# Designing a minibinder for a Nitrobacter carrier domain-containing protein

The target was a carrier domain-containing protein from Nitrobacter.

Target sequence: MKDASKSEVELASLILGYLCEAAPDQAASLTVDAKILDVIDSFSFVEMFGFIEAERGAAIDLSKAGPQDLETVQSFARFLSRI

Starting binder sequence: SRKELAAAAFRLLVRFVRSEEPADEILDEALEEIEEAGEEVGDPELLRLAKRLIREFVNVIRVKRNRGSKEAYKEATDDLGDAMIDVIAYVFNN

Modelled complex:
């Protein structure tokens, strides 16, 4: 039986996939260093948040986040892997 | 705790982000729930920031539903983003 938690790499891929669909015109240039709010707006970020919770099967505890944890795909994936 | 109040505010955003309920009903329900959660925390500044976050979120909903201009949508989402950062920064620093 697989562990329900996802690795940083898996979470980064999930986030990138979402961003590529939300901003297809930027898809070719997106990397894990991409700043999420440079790609999508804040409302779409809330939508992405819900998508990630559904894929994780668990709520995201933002009380454990610092401001920099939401900055890039990599930092957000790393944060998500720790919680 | 402060962290739990902030998390509750963001959870309300996620709960309502795809809602088809009238914007005024979303606002009233979310503000009532966050006020109740804030009573247990006793931090009026965080509660103020959380309420502002909810109001900016509902404003984006209103702009979207009224087919507002790209400029109006950008302004609304910039304001929402600022409100999100303010809540997170407050909790991180306090």
């Amino acid at each position: 039986m697989k562990d329900a938690s996802k690795s940083e790499v898996e979470l980064a891929s999930l986030i990138l996939g979402y961003l590529c669909e939300a901003a297809p015109d930027q898809a070719a240039s997106l990397t894990v260093d991409a700043k999420i709010l440079d790609v999508i707006d804040s409302f779409s970020f809330v939508e992405m948040f819900g998508f990630i919770e559904a894929e994780r099967g668990a709520a995201i505890d933002l009380s454990k986040a610092g401001p920099q944890d939401l900055e890039t795909v990599q930092s957000f994936a790393r944060f998500l892997s720790r919680i | 705790s402060r962290k739990e109040l902030a998390a509750a505010a963001f959870r309300l955003l996620v709960r309502f982000v795809r809602s088809e309920e009238p914007a005024d009903e979303i606002l009233d329900e979310a503000l009532e729930e966050i006020e109740e959660a804030g009573e247990e925390v006793g931090d009026p500044e965080l509660l103020r920031l959380a309420k502002r976050l909810i109001r900016e979120f509902v404003n984006v909903i209103r702009v979207k539903r009224n087919r507002g201009s790209k400029e109006a949508y950008k302004e609304a989402t910039d304001d929402l983003g600022d409100a999100m950062i303010d809540v997170i920064a407050y909790v991180f620093n306090n």

All structures and binding effects here were predicted rather than measured, and they could be mistaken.

## Around the target's F43

The first mutant changed V to A at position 17, in the binder's helix 1, and was predicted to bind about as strongly as the starting design. Valine had rested against the target's F43, V46 and E47, whereas alanine, with only a methyl group, hardly reached them. Thinning these contacts carried no clear cost here, and the starting design remained the running best.

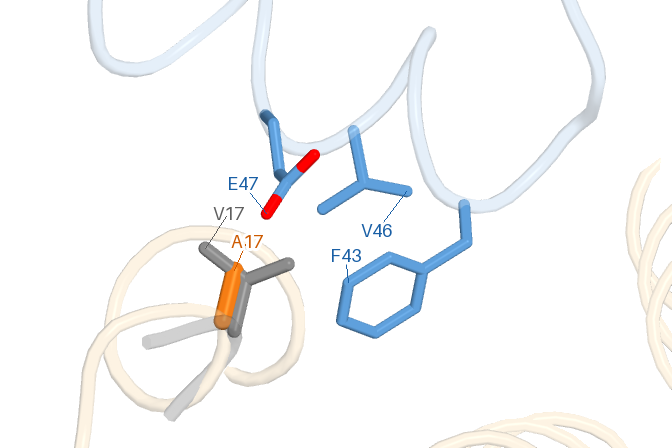
V to A at position 17 beside the target's F43, V46 and E47, with the old side chain in gray, the new one in orange and target residues in blue. Here and below, any dashes link polar atoms that lie close in one sampled model; the description keeps to bonds found in a majority of the models.

With I to M at position 61, in helix 3, predicted binding held. Both residues lay against the target's F43, so flexible methionine apparently supplied a nonpolar surface much as branched isoleucine had. The binder's K64 also formed a salt bridge with the target's E47, but this brought no overall gain and the mutation was not kept.

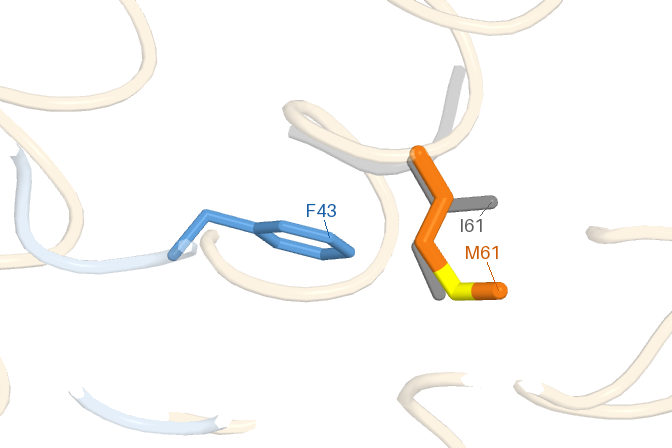
I to M at position 61, with the target's F43.

Next to the running best, the mutant with T to I at position 77, in helix 4, was expected to bind about equally well. Isoleucine preserved the contact with the target's D41 and the backbone hydrogen bond to its S42, and it also reached F43. The binder's M84 picked up the target's S42, while the binder's Y73 lost both its packing and its hydrogen bond with D41. The gains and losses may have cancelled, and threonine stayed.

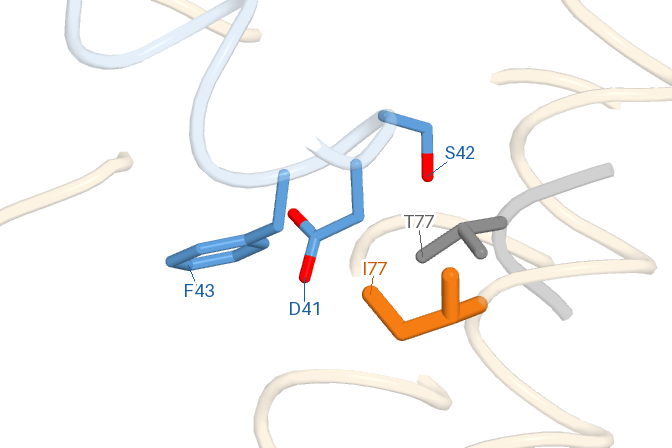
T to I at position 77, with the target's D41, S42 and F43.

Per the model, L to Y at position 80, also in helix 4, probably impaired recognition of the target. Leucine had fitted against the target's S42 and F43, but tyrosine touched only S42. The binder's T77 lost its hold on the target's D41 and S42, although the binder's F10 gained the target's F45, V46 and F49. The larger, rigid ring may have shifted how the helices sat on the target, and leucine was retained.

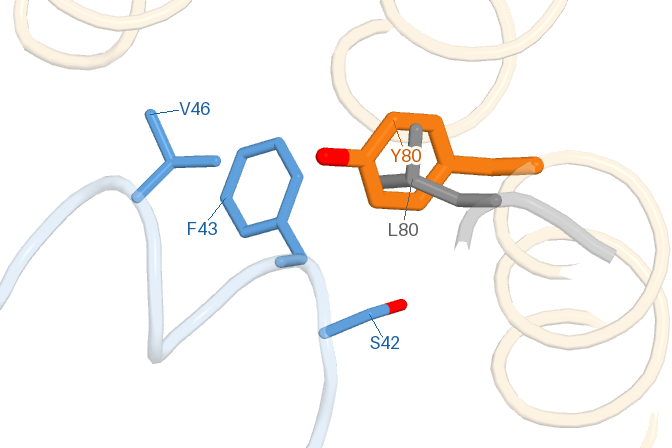
L to Y at position 80, with the target's S42, F43 and V46.

## The rim near the target's S63 and L70

The mutant with K to F at position 3, near the start of helix 1, was predicted to bind as strongly as the running best. Phenylalanine leaned on the target's S63 just as lysine had. A small polar serine offers an aromatic ring little surface to bury, which may explain why the mutation earned no place in the design.

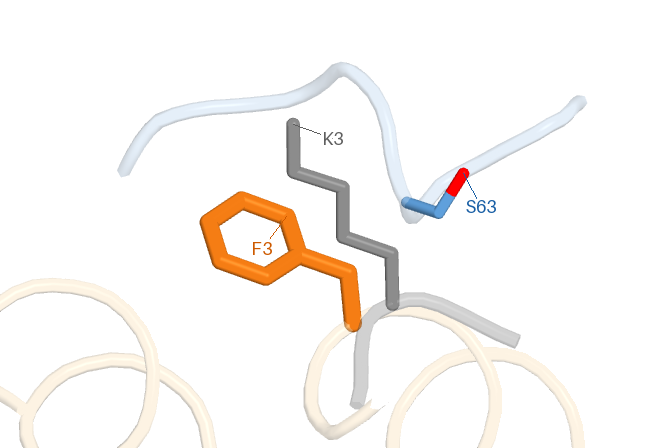
K to F at position 3, with the target's S63.

Modelled binding with K to I at position 3 also held. Lysine's packing against the target's S63 gave way to a backbone hydrogen bond with that residue. Neither the positive charge nor the length of lysine seemed essential here, but the running best stayed as it was.

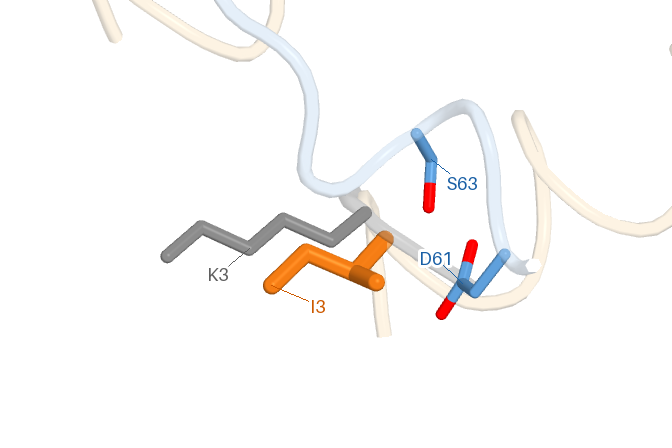
K to I at position 3, with the target's D61 and S63.

Compared with the running best, the mutant with I to V at position 88, in helix 4, was predicted to bind better. Isoleucine had touched the target's L70, while valine, one methyl group smaller, had no lasting contact with the target. One turn away, the binder's M84 gained a contact with the target's S42. The smaller side chain may have let the helix settle more comfortably, though the contacts did not establish this. The mutant became the running best, and V88 was carried forward.

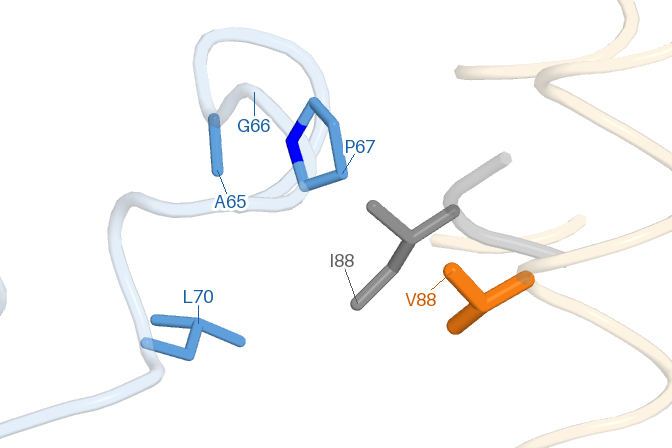
I to V at position 88, with the target's A65, G66, P67 and L70.

## The hydrophobic center and its polar border

In the model, F to Y at position 57, in helix 3, probably weakened recognition of the target. Tyrosine kept phenylalanine's contact with the target's F43 and added V46. The binder's G81 gained a backbone hydrogen bond to the target's S42, and the binder's M84 reached the target's V46 and F49. In helix 1, however, A7 came away from the target's L62 and S63, and R11 lost its hydrogen bond to the target's I60 backbone. Accommodating a hydroxyl among nonpolar residues may have tilted the binder, and the mutation was dropped.

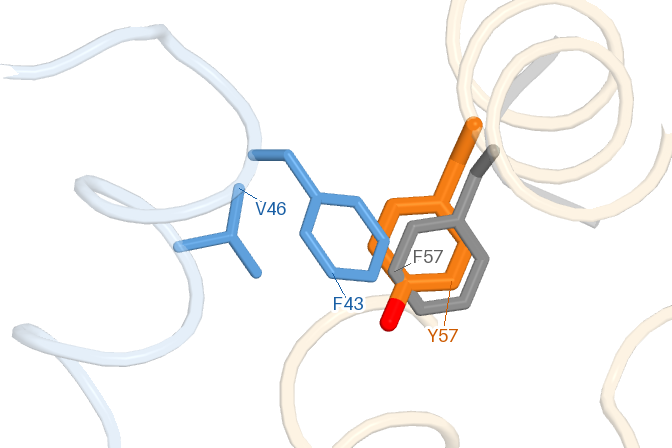
F to Y at position 57, with the target's F43 and V46.

The mutant with L to S at position 80 was expected to bind less strongly. Serine made a hydrogen bond to the target's S42 but gave up leucine's packing on S42 and F43. The binder's I61 also lost the target's F43, while the binder's F57 gained the target's V46. Both tyrosine and serine had now forfeited F43 at this position, suggesting that it needed a nonpolar side chain of about leucine's size. Leucine stayed.

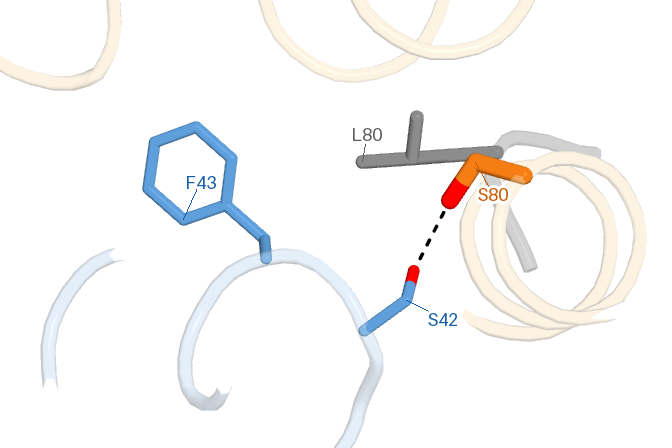
L to S at position 80, with the target's S42 and F43.

Predicted binding with F to D at position 57 worsened sharply. The mutant could not be placed reliably on the target, so its contacts were unknown. Aspartate removed the ring that had met the target's F43 and put a negative charge in its place, and burying an unpaired charge is usually costly. Together with the tyrosine result, this suggested a position that disfavored polar groups. Phenylalanine was kept.

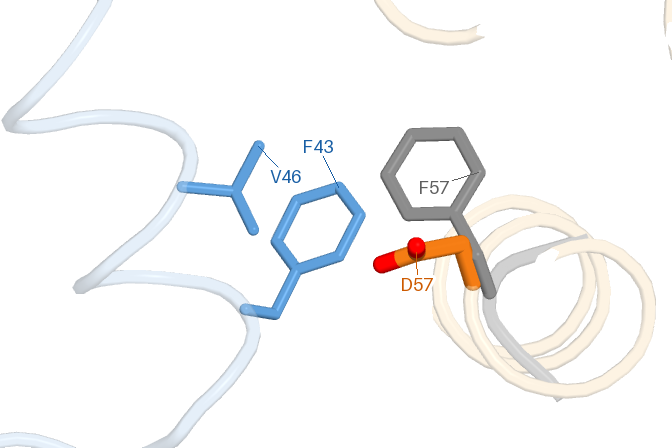
F to D at position 57, laid onto the earlier design's pose, with the target's F43 and V46.

Set against the running best, the mutant with R to F at position 11, in helix 1, was computed to bind far worse. Arginine had formed a salt bridge with the target's E53 and a hydrogen bond to the backbone of its I60. Phenylalanine could make neither interaction and found no stable contact of its own. A new contact between the binder's V88 and the target's P67 did not make up the difference. Arginine was retained, and its long reach and charged tip appeared to anchor this side of the interface.

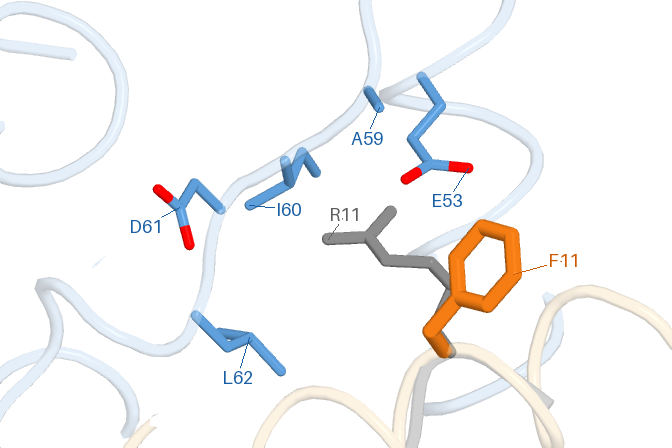
R to F at position 11, with the target's E53, A59, I60, D61 and L62.

According to the model, K to E at the binder's position 64, in helix 3, probably impaired recognition. In the running best, lysine lay along the target's F43 and formed a salt bridge with its E47. Glutamate only grazed F43 and put a like charge near E47. The binder's R11 also lost its bonds to the target's E53 and I60, so repulsion may have disturbed the pose well beyond the mutated site. The mutation was discarded.

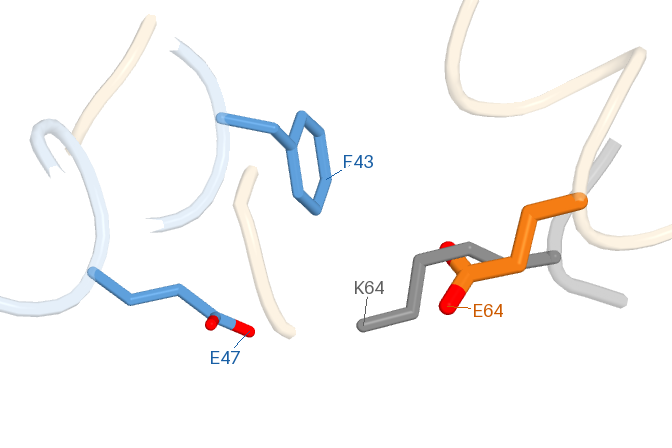
K to E at position 64, with the target's F43 and E47.

V to A at position 17 was tried again, now alongside V88, and the mutant was predicted to bind less strongly. As before, alanine scarcely met the target's F43, V46 and E47. The binder's M84 gained the target's V46, and the binder's V88 gained the target's P67, apparently without compensating. The same local loss had been tolerated in the starting design, so its cost may have depended on the surrounding sequence or reflected variation between predictions. Valine stayed.

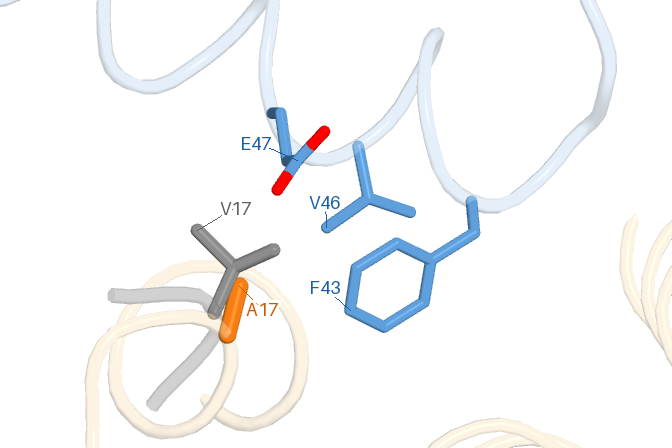
V to A at position 17 in the design carrying V88, with the target's F43, V46 and E47.

With A to L at position 7, in helix 1, modelled binding worsened. Leucine touched the same target residues as alanine, L62 and S63. Meanwhile, the binder's R11 lost its hydrogen bond to the target's I60 backbone, and the binder's M84 lost the target's S42. Alanine probably already filled the available space, with the extra bulk nudging the helix away, and it was left in place.

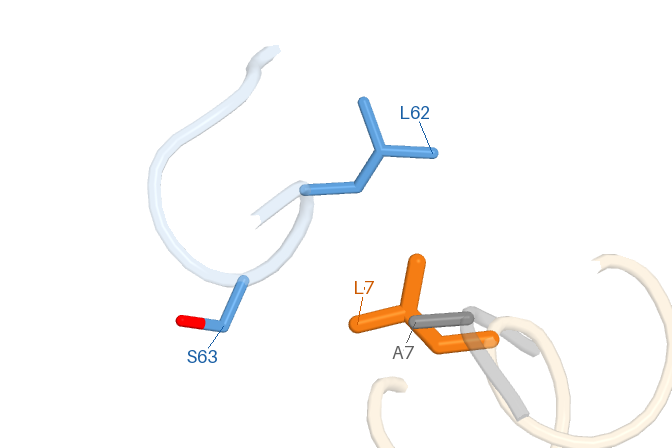
A to L at position 7, with the target's L62 and S63.

## In and around the contact faces of helices 1 and 4

Relative to the running best, the mutant with I to A at position 85, in helix 4, was predicted to bind better. Neither residue made a persistent contact with the target, so the contacts did not explain the result. Alanine favors helices more than isoleucine does, and it may have steadied the segment that presents the binder's L80 and M84. This mutant became the running best, carrying both A85 and V88.

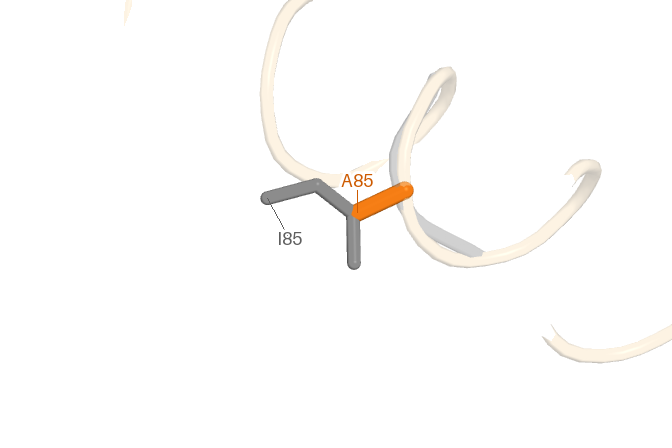
I to A at position 85, with no target residue close enough to be drawn.

Per the model, K to R at position 3 probably left recognition of the target intact. Arginine kept the contact with the target's S63 and added a hydrogen bond to the backbone of its A65. A bond at the rim has to compete with water and may be worth little. Like phenylalanine and isoleucine, arginine offered no clear advantage, and lysine remained.

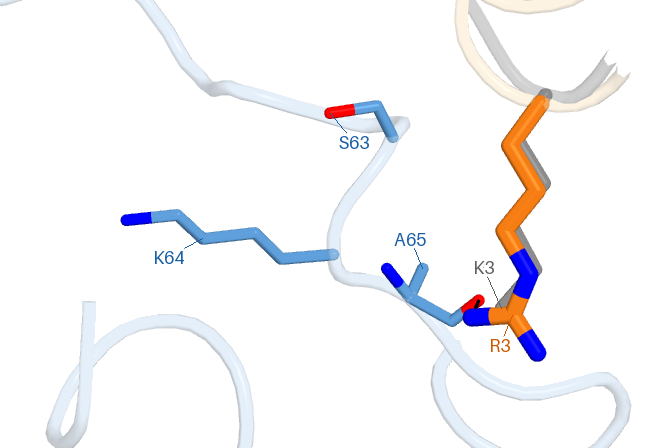
K to R at position 3, with the target's S63, K64 and A65.

The mutant with M to L at position 84, in helix 4, was expected to bind about as strongly as the running best. Methionine had spanned the target's S42 and F45, whereas the shorter leucine met only F45. Nonpolar packing against that ring seemed to be enough at this position. The mutation was not adopted.

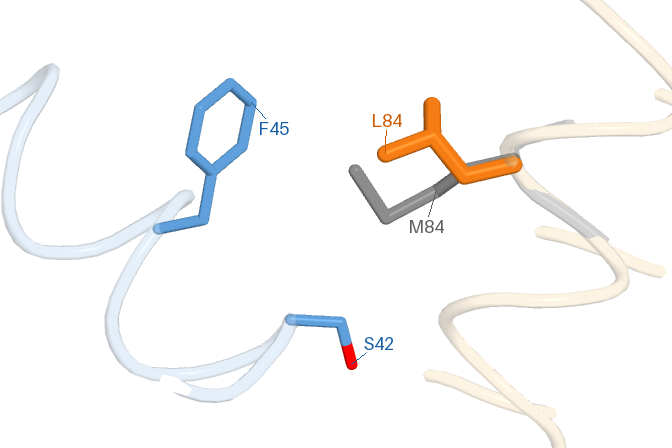
M to L at position 84, with the target's S42 and F45.

Computed binding with R to K at position 18, in the loop after helix 1, held. Neither side chain engaged the target consistently, and the exchange preserved the positive charge. With little apparently changed from the target's side, the running best kept its arginine.

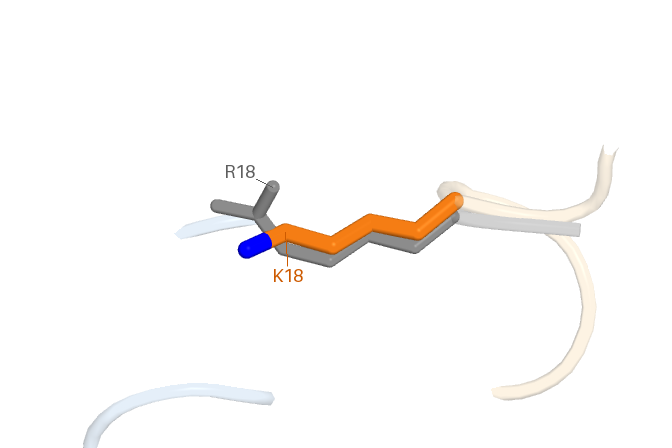
R to K at position 18, with no target residue close enough to be drawn.

Next to the running best with A85 and V88, the mutant with V to A at position 17 was predicted to bind about equally well. Alanine again made only glancing contact with the target's F43, V46 and E47, where valine had packed. The mutation had thus been neutral in two backgrounds and harmful in one, a difference these contacts did not explain. It had never helped, and valine was kept.

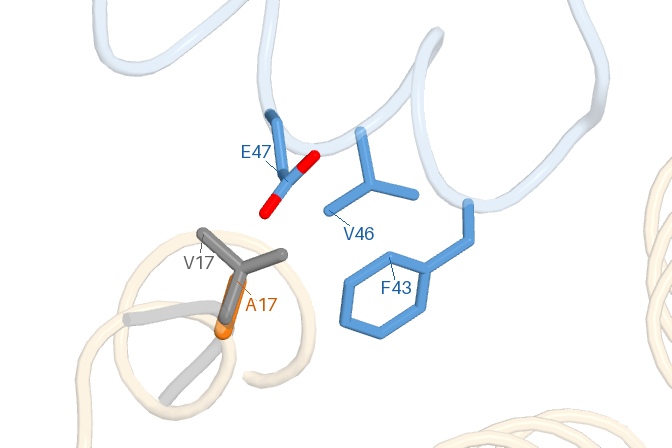
V to A at position 17 in the design carrying A85 and V88, with the target's F43, V46 and E47.

## The resulting design and the target's preferences

The best design overall carried I to V at position 88 and I to A at position 85. It was predicted to bind far better than the starting design, with a confidently modelled interface. Both mutations made a helix 4 side chain smaller, and neither new residue held a regular contact with the target.

Final binder sequence: SRKELAAAAFRLLVRFVRSEEPADEILDEALEEIEEAGEEVGDPELLRLAKRLIREFVNVIRVKRNRGSKEAYKEATDDLGDAMADVVAYVFNN

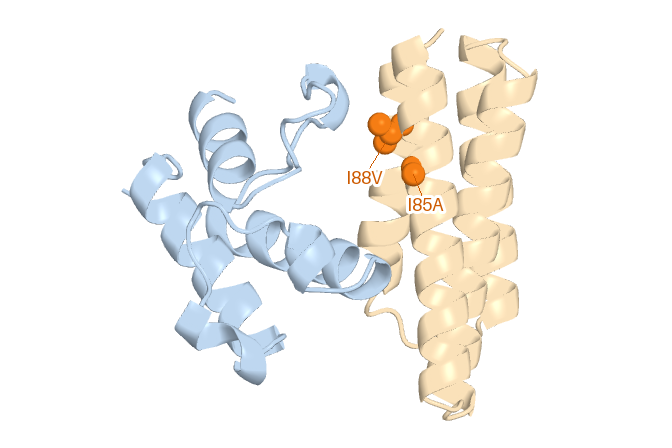
The whole final complex, with the target in pale blue, the binder in pale orange and the side chains that differ from the start as orange spheres.

The predictions favored a close nonpolar fit around the target's F43, which was surrounded by the binder's V17, F57, V60, I61, K64 and L80. Position 57 did best with phenylalanine and position 80 with leucine, while position 61 accepted methionine and valine was the safer choice at 17. The binder's F10, L13, V14 and M84 covered the adjoining patch of the target's F45, V46 and F49, with leucine also tolerated at 84. At the edges, the binder's Y73 and T77 met the target's D41, and the binder's F92 met the target's G66 and P67. Of these supporting residues, F10, L13, V14, V60, Y73 and F92 were never mutated, so their preferences remained untested.

Beside this hydrophobic center, the predictions favored arginine at binder position 11, paired with the target's E53 and I60 backbone. They also favored lysine over glutamate at binder position 64, although its salt bridge to the target's E47 did not appear in every model. Smaller side chains did better at 7, 85 and 88, while position 3 accepted varied chemistry and position 18 tolerated a conservative swap.

The changes to avoid, on these predictions, were polar or charged groups at 57, a much larger or smaller residue at 80, a negative charge at 64, extra bulk at 7 and the loss of arginine at 11. An added contact was not in itself a sign of progress: the favored designs preserved the packing around the target's F43 and the pairing with its E53.